Target, replication factor A protein 3 from Rhizopus (possibly one domain of it): MTDIPSGKLVLLRDLHKCRKGDTVRITGIWEVQEGFTGILSYEGIEVEVRMDYQADISLNGHLVQCIGEILEEPTFGILRINGRILRNVDMLDMELYEKVTDLVNKTLNQ
Starting binder, an antibody Fv with heavy chain H: and light chain L:, each numbered sequentially from its own first residue: VH: EVQLVQSGAEVKKPGESLNISCKASGYSFTDYYIAWVRQLPGKGLEWMGIINPEKSATRYSPSFQGQVTISADKSISTAYLQWRSLKASDSAVYYCARRPPLHWGLDLWGRGTLVTVSS VL: QSVLTQPPSVSGAPGQRVTISCAGSSSSSVGRGSRYWYQQLPGTAPKLLIYGNDKRASGVPDRFSGSKSGTSASLAITGLQAEDEADYYCQSFDFSSNAQIVFGTGTKVTVL

Predicted complex (target, then binder):
């Protein structure tokens, strides 16, 4: 398998509904922590993202889209992602993005 | 009305058991977590532990592991904090508080249960 | 030692600005975590003021504001009023292993 799944479009507020191993596409403000780990956050919701490489330092403080997989079941709302791709998306209108995402997920019976 | 209603004040002797309750109303009990917080007289806030009522899963602060039992009965939207044998040092106000799945703040608090354990 | 340290007390005259610091260690995930702030009026339960470092909870006046830089965070109260006299607690979340809620040491605000 050479292709990575595109990942389900998920708002941070809905990420706790996903299952371990799900491939997700999520969006938030990126802040570097330590090692290859960072926090992706939006409107007070925080997700720990563990990369297997050092992320581009220029992403720190920017709106970032992450594609990755859910590391563990969020029994206490601990949101942890094994991150594969990080991409600057500063041009994204988050209010519109949220509305479109909700509409798409409602249409796809998600 | 969205609220957490705690059981009334308790006056106990050392060695007695105690079960205090926290009843939720006005929201879906199993969509949120319930945390317990102790406040010793004149002191600050101490997190004791948390329960996921949907899964009946609990997690305790290391300081409280083995000291109390946290449980919930989702059929009546109620969480509990239990002691098998109270000590005088357990005299405090105990709060239950709701934690939403979306962040780590405690956005709804009970009024507290005053527990007095006289030696 | 203490993971989230606050000054024991701060004071100000009505109309003035006070700030409350909340310092964490750079060597712990608690110190790097987002901050939450609570007001506890005398004889009452705590009330959430600020979540996610700088977002006001519903119904909280805009004279309350939060900020964070590195492992140090701050709550500011402008236009200080007599009813602001209370205890204030910061809080963080420990991502390291058990996902524990951690409260700061608490600060008493006195209105002169």
């Amino acid at each position: 398998m050479t292709d990575i799944p595109s990942g389900k479009l998920v708002l941070l507020r809905d990420l706790h509904k996903c299952r371990k191993g799900d491939t997700v596409r999520i969006t938030g403000i990126w802040e570097v922590q330590e090692g290859f780990t960072g926090i992706l956050s939006y409107e007070g919701i925080e997700v720990e993202v563990r990369m297997d490489y050092q992320a581009d330092i220029s992403l720190n403080g920017h709106l970032v889209q992450c594609i990755g997989e859910i590391l563990e079941e969020p029994t206490f709302g601990i949101l942890r992602i094994n991150g594969r791709i990080l991409r600057n998306v500063d041009m994204l209108d988050m209010e519109l993005y949220e509305k479109v995402t909700d509409l798409v997920n409602k249409t796809l019976n998600q | 009305e969205v609220q957490l209603v705690q059981s009334g004040a308790e006056v106990k002797k050392p060695g007695e058991s105690l079960n205090i309750s926290c009843k939720a109303s006005g929201y879906s009990f199993t969509d949120y977590y319930i945390a317990w917080v102790r406040q010793l007289p004149g002191k600050g806030l101490e997190w004791m532990g948390i329960i996921n009522p949907e899964k009946s899963a609990t997690r305790y602060s290391p300081s409280f592991q083995g000291q109390v039992t946290i449980s919930a009965d989702k059929s009546i939207s109620t969480a509990y904090l239990q002691w098998r044998s109270l000590k005088a040092s357990d005299s405090a106000v105990y709060y239950c508080a709701r934690r939403p799945p979306l962040h780590w703040g405690l956005d709804l608090w009970g009024r507290g249960t005053l527990v007095t354990v006289s030696s | 030692q203490s993971v989230l340290t606050q000054p024991p007390s701060v004071s100000g005259a009505p109309g003035q600005r006070v700030t409350i610091s909340c310092a964490g260690s750079s060597s712990s995930s608690v110190g790097r975590g987002s901050r939450y702030w609570y007001q506890q009026l005398p004889g009452t339960a705590p009330k959430l003021l600020i979540y996610g470092n700088d977002k006001r909870a519903s119904g909280v006046p805009d004279r309350f504001s939060g900020s964070k830089s590195g492992t140090s965070a701050s709550l500011a109260i402008t236009g200080l009023q007599a009813e602001d006299e209370a205890d204030y607690y910061c809080q963080s979340f420990d991502f390291s292993s058990n996902a524990q809620i951690v409260f700061g040491t608490g600060t008493k605000v006195t209105v002169l």

Nothing here has been measured in a laboratory: the structures are computed, and each effect is called from how favourably a structure prediction model rates the interface.

In CDR-H2, H:Thr58 grazes the target's Phe76. In CDR-H3, H:His103 brushes the target's Gly44, and in CDR-L3, L:Ser96 brushes its Arg80. Would H:p.Thr58Ser, H:p.His103Phe and L:p.Ser96Met together be a step backward for this binder? No, the prediction is more like standing still. H:Phe103 now rests on Gly44, but L:Met96 has no steady contact and H:Ser58 still only grazes Phe76. Small gains and losses may simply cancel. None of the three mutations is kept.

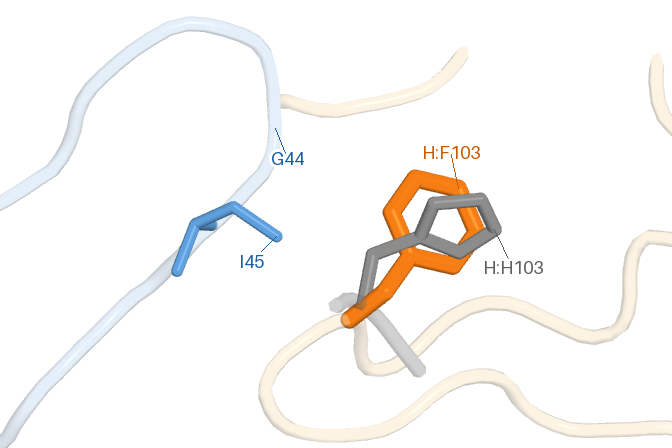
Close-up of H:p.His103Phe near target Gly44 and Ile45, with the old side chain gray, the new one orange and the target's residues blue. In every panel, a dashed line is a polar contact in that particular model; a bond that most other predictions lack is treated as absent in the text.

H:Tyr33, in CDR-H1, lies against the target's Phe76 and hydrogen-bonds to the backbone of Gly77. L:Tyr51, a framework residue, rests on Gly44. What happens to binding in the variant with H:p.Tyr33Ser and L:p.Tyr51Asn? It likely goes down. The model cannot place this variant reliably, so there are no new contacts to read. Each mutation removes an aromatic ring from the interface, a plausible cause, but the pair cannot say which loss matters more. The starting design remains the best design so far.

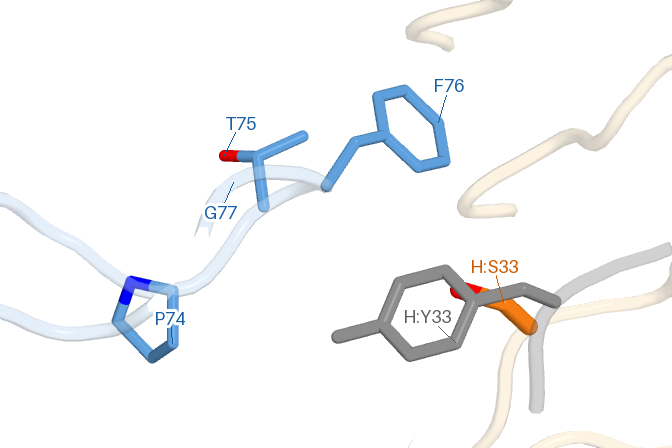
Close-up of H:p.Tyr33Ser near target Pro74, Thr75, Phe76 and Gly77.

At the tip of CDR-H3, H:Pro101 has no steady contact, while its neighbour H:Leu102 lies against the target's Arg13 and Ile45. Does the pair H:p.Pro101Glu and H:p.Leu102Asn favour binding or disfavour it? Favours it, and by a large predicted margin. H:Glu101 now sits against His16. H:Asn102 hydrogen-bonds to the backbone of Arg13 and touches His16 and Ile45. Nearby, H:Lys55 forms a salt bridge with the target's Glu73. Acidic and polar side chains probably suit the basic patch of Arg13 and His16 better than greasy ones. Both mutations are carried forward.

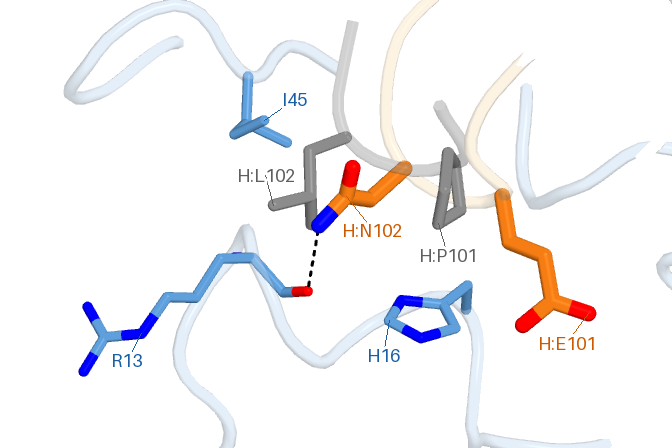
Close-up of H:p.Pro101Glu and H:p.Leu102Asn near target Arg13, His16 and Ile45.

L:Ser34, in CDR-L1, hydrogen-bonds to the target's Glu46 through both its backbone and its side chain. L:Phe95, in CDR-L3, covers Ile39, Glu46 and Glu48, and its backbone hydrogen-bonds to Arg80. Rank L:p.Ser34Asp with L:p.Phe95Trp against the running best: which binds the target more strongly? The reference, by a wide predicted margin. L:Trp95 spreads over Ile39, Glu46, Val47, Glu48 and Leu79, but loses the bond to Arg80. L:Asp34 sets a negative charge beside negative Glu46, and that repulsion is a likely culprit, though the trial does not isolate it. Neither mutation is kept.

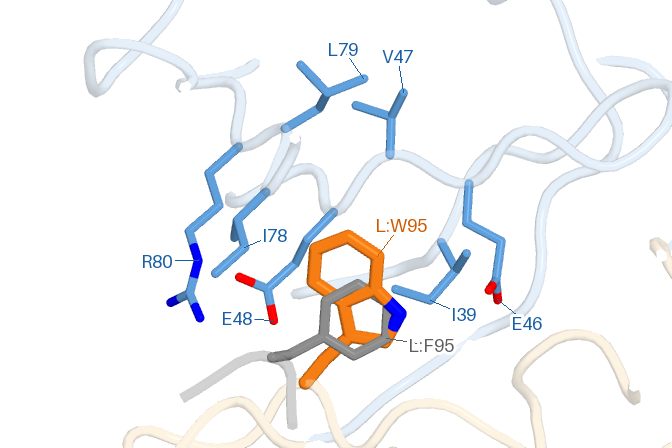
Close-up of L:p.Phe95Trp near target Ile39, Glu46, Val47, Glu48, Ile78, Leu79 and Arg80.

H:Asn52, in CDR-H2, hydrogen-bonds to the backbone of the target's Thr75 and lies against Phe76. H:Asn102 holds Arg13, His16 and Ile45 as before, and L:Tyr51 rests on Gly44. Give a verdict on H:p.Asn52Asp, H:p.Asn102Asp and L:p.Tyr51Asp: tighter, looser, or same binding? Looser, and the predicted drop is large. H:Asp52 keeps Phe76 but not its hydrogen bond, H:Asp102 keeps only Ile45, and L:Asp51 has no steady contact. Three added negative charges may sit badly on a surface that holds several glutamates, but which one does the harm stays open. The best design so far is unchanged.

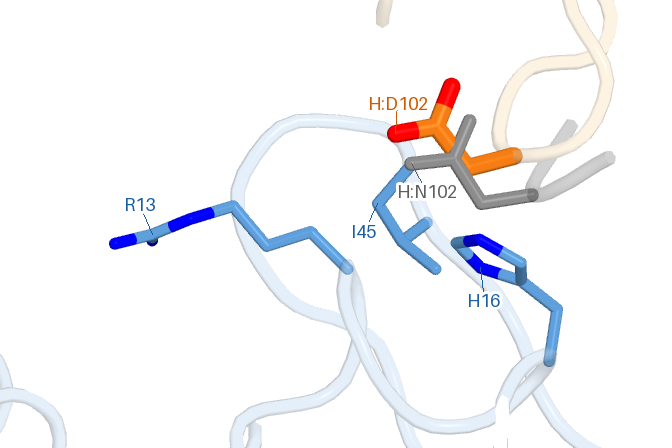
Close-up of H:p.Asn102Asp near target Arg13, His16 and Ile45.

H:Tyr33 still lies against Phe76 and hydrogen-bonds to the backbone of Gly77, while L:Gly33, in CDR-L1, just brushes Glu46. Does the variant with H:p.Tyr33Glu and L:p.Gly33Asp represent an improvement in binding to the target? No, a regression, and a large one by prediction. The modelled pose is too uncertain to give new contacts. Glutamate has no ring to offer Phe76, which may explain much of the fall, although L:Asp33 could contribute. Both mutations are dropped.

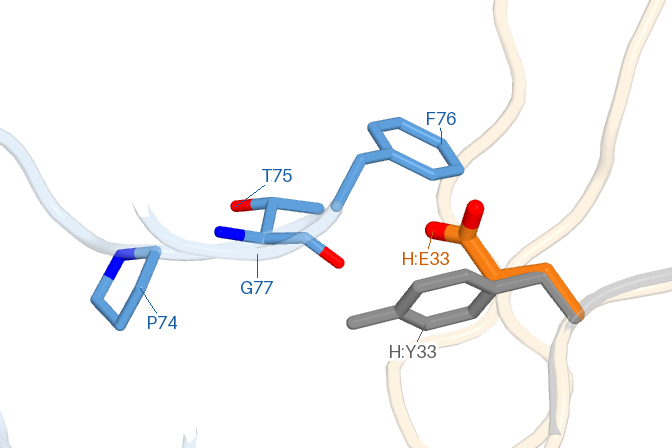
Close-up of H:p.Tyr33Glu, laid onto the earlier design's pose, near target Pro74, Thr75, Phe76 and Gly77.

H:Arg99, in CDR-H3, hydrogen-bonds to the backbone of the target's Phe76, and L:Ser34 makes its two kinds of hydrogen bond to Glu46. Would H:p.Arg99Lys with L:p.Ser34Arg be a step backward for this binder? Yes, binding is predicted to worsen greatly. Again the model settles on no trustworthy placement. Arginine's charge should attract Glu46, so its bulk, where a small serine fitted, is one possible reason; the lysine may matter too. The earlier residues stay.

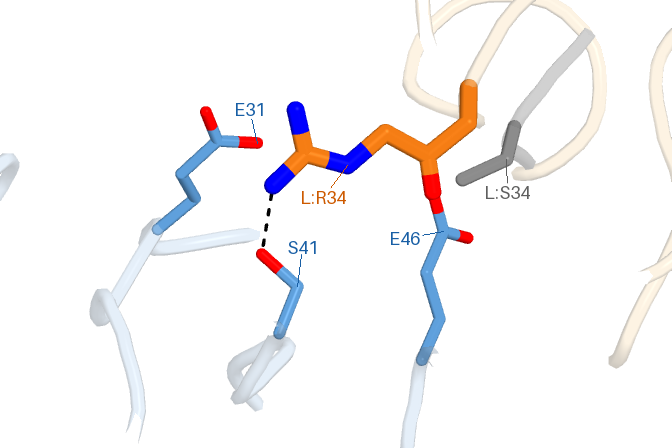
Close-up of L:p.Ser34Arg near target Glu31, Ser41 and Glu46.

H:Ile50, in CDR-H2, lies against the target's Phe76, H:Glu101 against His16, and L:Arg32, in CDR-L1, against Gln33. What happens to binding in the variant with H:p.Ile50Gly, H:p.Glu101Ile and L:p.Arg32Ser? It likely goes down, and steeply. H:Gly50 only skims Phe76, H:Ile101 still touches His16, and L:Ser32 makes glancing contact with Val32, Gln33 and Ile39. The salt bridge from H:Lys55 to Glu73 is gone. Glycine has no side chain to cover Phe76, a probable part of the loss, though three changes share the blame. None is kept.

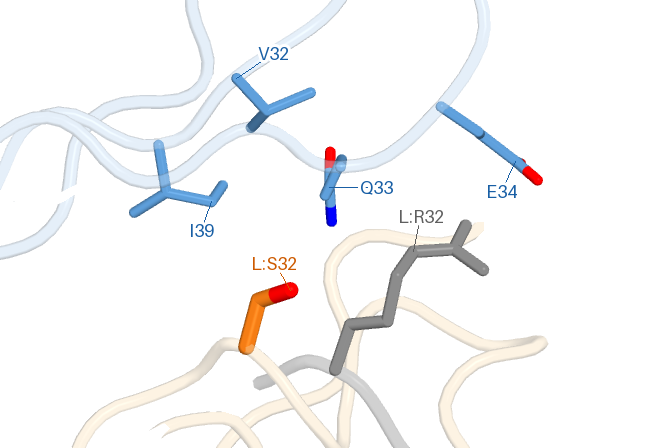
Close-up of L:p.Arg32Ser near target Val32, Gln33, Glu34 and Ile39.

On the light chain, L:Arg32 lies against the target's Gln33, L:Ser34 hydrogen-bonds to Glu46, and L:Phe95 covers Ile39, Glu46 and Glu48 while its backbone bonds to Arg80. Does the trio L:p.Arg32Lys, L:p.Ser34Gly and L:p.Phe95Val favour binding or disfavour it? Disfavours it, strongly, in the model's view. No dependable pose emerges. All three side chains become smaller, so lost coverage of the target is a fair guess, without singling out one position. The best design so far keeps its place.

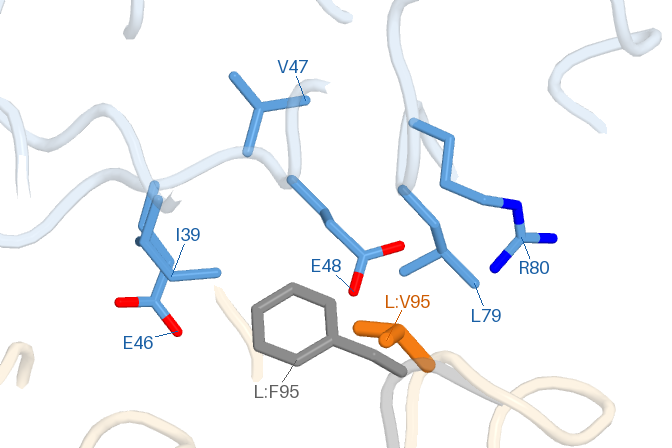
Close-up of L:p.Phe95Val, laid onto the earlier design's pose, near target Ile39, Glu46, Val47, Glu48, Leu79 and Arg80.

H:Arg99 hydrogen-bonds to the backbone of Phe76, and L:Arg32 lies against Gln33. Rank H:p.Arg99Glu with L:p.Arg32Thr against the running best: which binds the target more strongly? The reference is predicted to, by far. The variant's pose is unreliable, so its contacts cannot be compared. A negative charge at H:99 may be what fails, but losing L:Arg32 could also count. Both arginines remain.

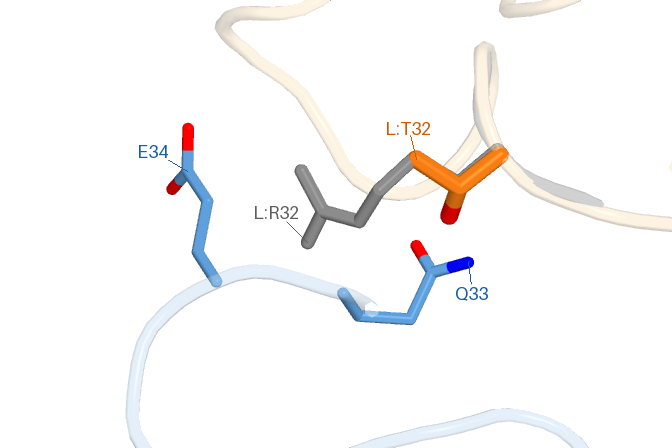
Close-up of L:p.Arg32Thr, laid onto the earlier design's pose, near target Gln33 and Glu34.

H:Asn52 hydrogen-bonds to the backbone of Thr75 and lies against Phe76. L:Phe95 covers Ile39, Glu46 and Glu48, with a backbone bond to Arg80, and L:Ile101, also in CDR-L3, has no steady contact. Give a verdict on H:p.Asn52Ser, L:p.Phe95Trp and L:p.Ile101Trp: tighter, looser, or same binding? Tighter, by a plain predicted margin. L:Trp95 reaches Ile39, Glu46, Val47, Glu48 and Ile78 and hydrogen-bonds to Glu46, while L:Trp101 lies against Phe76 and Ile78. H:Ser52 keeps Phe76 but gives up its hydrogen bond. The extra aromatic surface over Phe76 and Ile78 probably helps. All three mutations are carried forward.

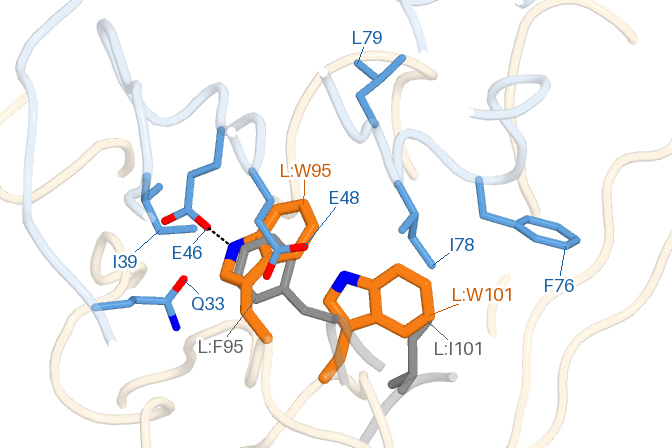
Close-up of L:p.Phe95Trp and L:p.Ile101Trp near target Gln33, Ile39, Glu46, Glu48, Phe76, Ile78 and Leu79.

H:Arg99 hydrogen-bonds to the backbone of Phe76. H:Trp104, in CDR-H3, lies against Glu46, Gly77 and Ile78 and hydrogen-bonds to Glu46. Does the variant with H:p.Arg99Gln and H:p.Trp104Phe represent an improvement in binding to the target? Yes, a plain improvement, as predicted. H:Gln99 keeps the bond to Phe76's backbone, and H:Phe104 keeps Gly77 and Ile78 but lets go of Glu46. H:Lys55 gains a hydrogen bond to Thr75. These contacts do not clearly explain the gain. Both mutations join the best design so far.

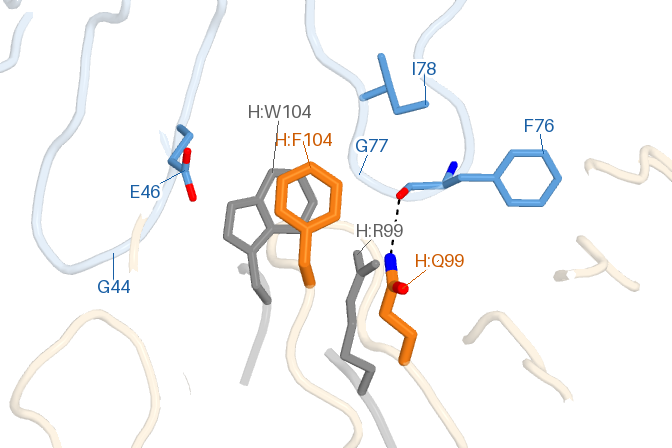
Close-up of H:p.Arg99Gln and H:p.Trp104Phe near target Gly44, Glu46, Phe76, Gly77 and Ile78.

H:Ser52 and H:Ala57, both in CDR-H2, lie against Phe76, and L:Lys55, in CDR-L2, lies against Glu43. Would H:p.Ser52Asp, H:p.Ala57Glu and L:p.Lys55Phe be a step backward for this binder? No, the prediction is again close to level. H:Asp52 stays on Phe76, H:Glu57 merely skims Thr75 and Phe76, and L:Phe55 covers Glu43 and Gly44. H:Lys55 loses its hydrogen bonds to Thr75 and to the backbone of Pro74. Light-chain gains may offset heavy-chain losses. The three mutations are set aside.

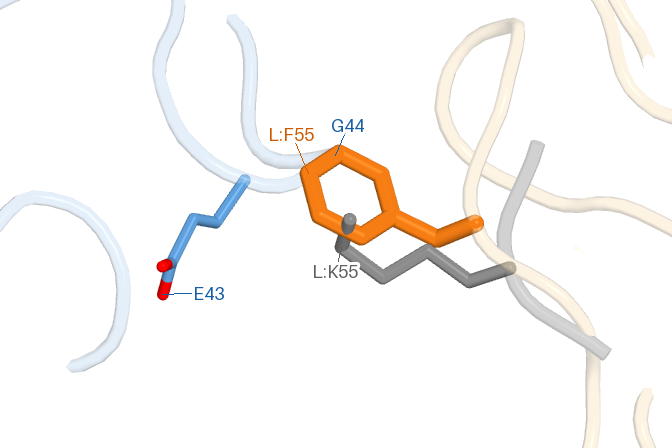
Close-up of L:p.Lys55Phe near target Glu43 and Gly44.

H:Ile50 and H:Ser52 lie against Phe76, and L:Gly52, in CDR-L2, grazes Gly44. What happens to binding in the variant with H:p.Ile50Thr, H:p.Ser52Thr and L:p.Gly52Asp? It likely goes down, by a lot. Both threonines still touch Phe76, and L:Asp52 now rests on Gly44. But H:Lys55 loses its bonds to Pro74 and Thr75, and H:Asn102 its bond to Arg13's backbone. Threonine is less greasy than isoleucine, which may weaken the hold on Phe76, yet the contacts hardly account for so large a drop. The best design so far stands.

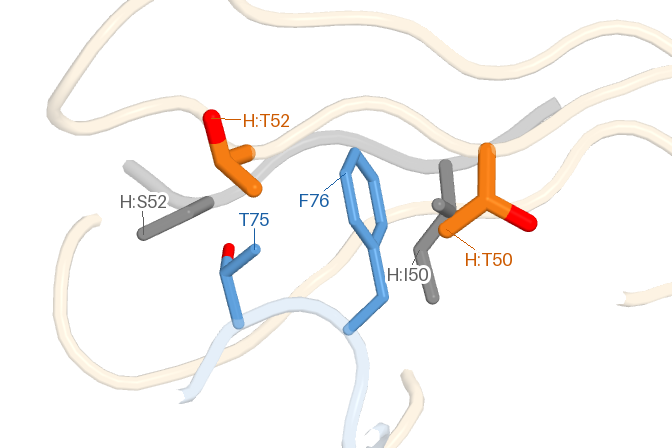
Close-up of H:p.Ile50Thr and H:p.Ser52Thr near target Thr75 and Phe76.

H:Phe104 lies against Gly77 and Ile78, and L:Gly52 grazes Gly44. Does H:p.Phe104Asn with L:p.Gly52Ser favour binding or disfavour it? Disfavours it, plainly though not drastically, by prediction. H:Asn104 only skims Phe76 and Gly77, and L:Ser52 only skims Glu43 and Gly44. H:Asn102 also loses Arg13's backbone and Ile45. Swapping an aromatic ring for a small polar group beside Ile78 is the likeliest cause. Neither mutation is kept.

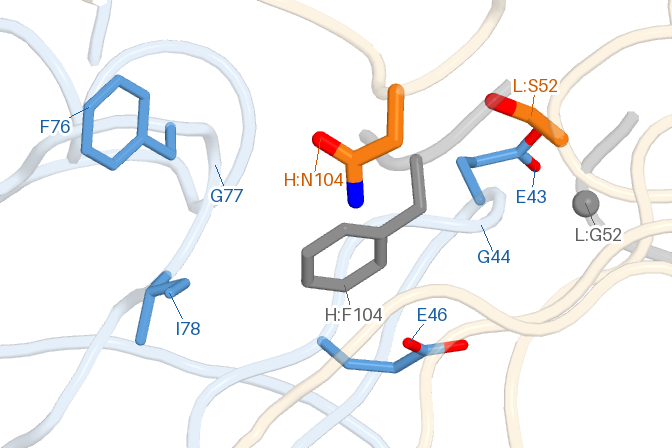
Close-up of H:p.Phe104Asn and L:p.Gly52Ser near target Glu43, Gly44, Glu46, Phe76, Gly77 and Ile78.

The best design overall is therefore the one completed by H:p.Arg99Gln and H:p.Trp104Phe. It also carries H:p.Asn52Ser, H:p.Pro101Glu, H:p.Leu102Asn, L:p.Phe95Trp and L:p.Ile101Trp, and is predicted to bind far more strongly than the start.

Best design: VH: EVQLVQSGAEVKKPGESLNISCKASGYSFTDYYIAWVRQLPGKGLEWMGIISPEKSATRYSPSFQGQVTISADKSISTAYLQWRSLKASDSAVYYCARQPENHFGLDLWGRGTLVTVSS VL: QSVLTQPPSVSGAPGQRVTISCAGSSSSSVGRGSRYWYQQLPGTAPKLLIYGNDKRASGVPDRFSGSKSGTSASLAITGLQAEDEADYYCQSFDWSSNAQWVFGTGTKVTVL

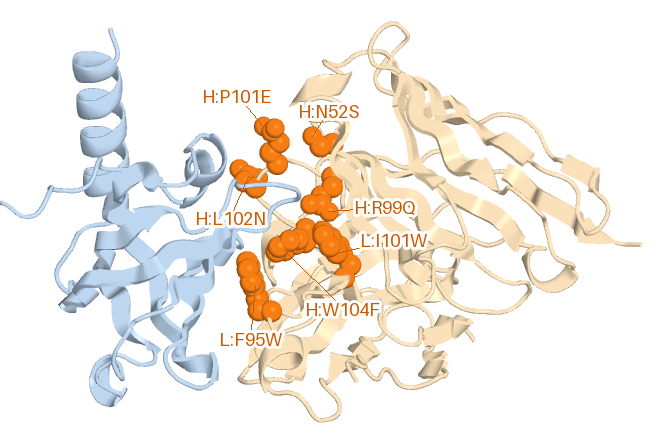
The whole complex of the best design, target pale blue and binder pale orange, with the side chains that differ from the start shown as orange spheres.

What does this target want from a binder? The predictions favour a greasy, largely aromatic grip on the loop around Phe76 to Ile78: tyrosine at H:33, isoleucine at H:50, phenylalanine at H:104 and tryptophan at L:101. At H:99 they favour an uncharged glutamine that bonds to Phe76's backbone. H:52 is more forgiving, since serine and aspartate there come out level in one comparison. Near Arg13 and His16, they favour glutamate at H:101 and asparagine at H:102. Around Glu46, they favour a small, hydrogen-bonding serine at L:34 beside a broad tryptophan at L:95.

What is best avoided? Polar or missing side chains facing Phe76 and Ile78, and added negative charge near Glu46. Changes to L:Arg32 and L:Tyr51 also appear only in variants predicted to be weaker, so keeping both is prudent. Because nearly every mutation was tried in company, these remain leanings about single positions, not proofs.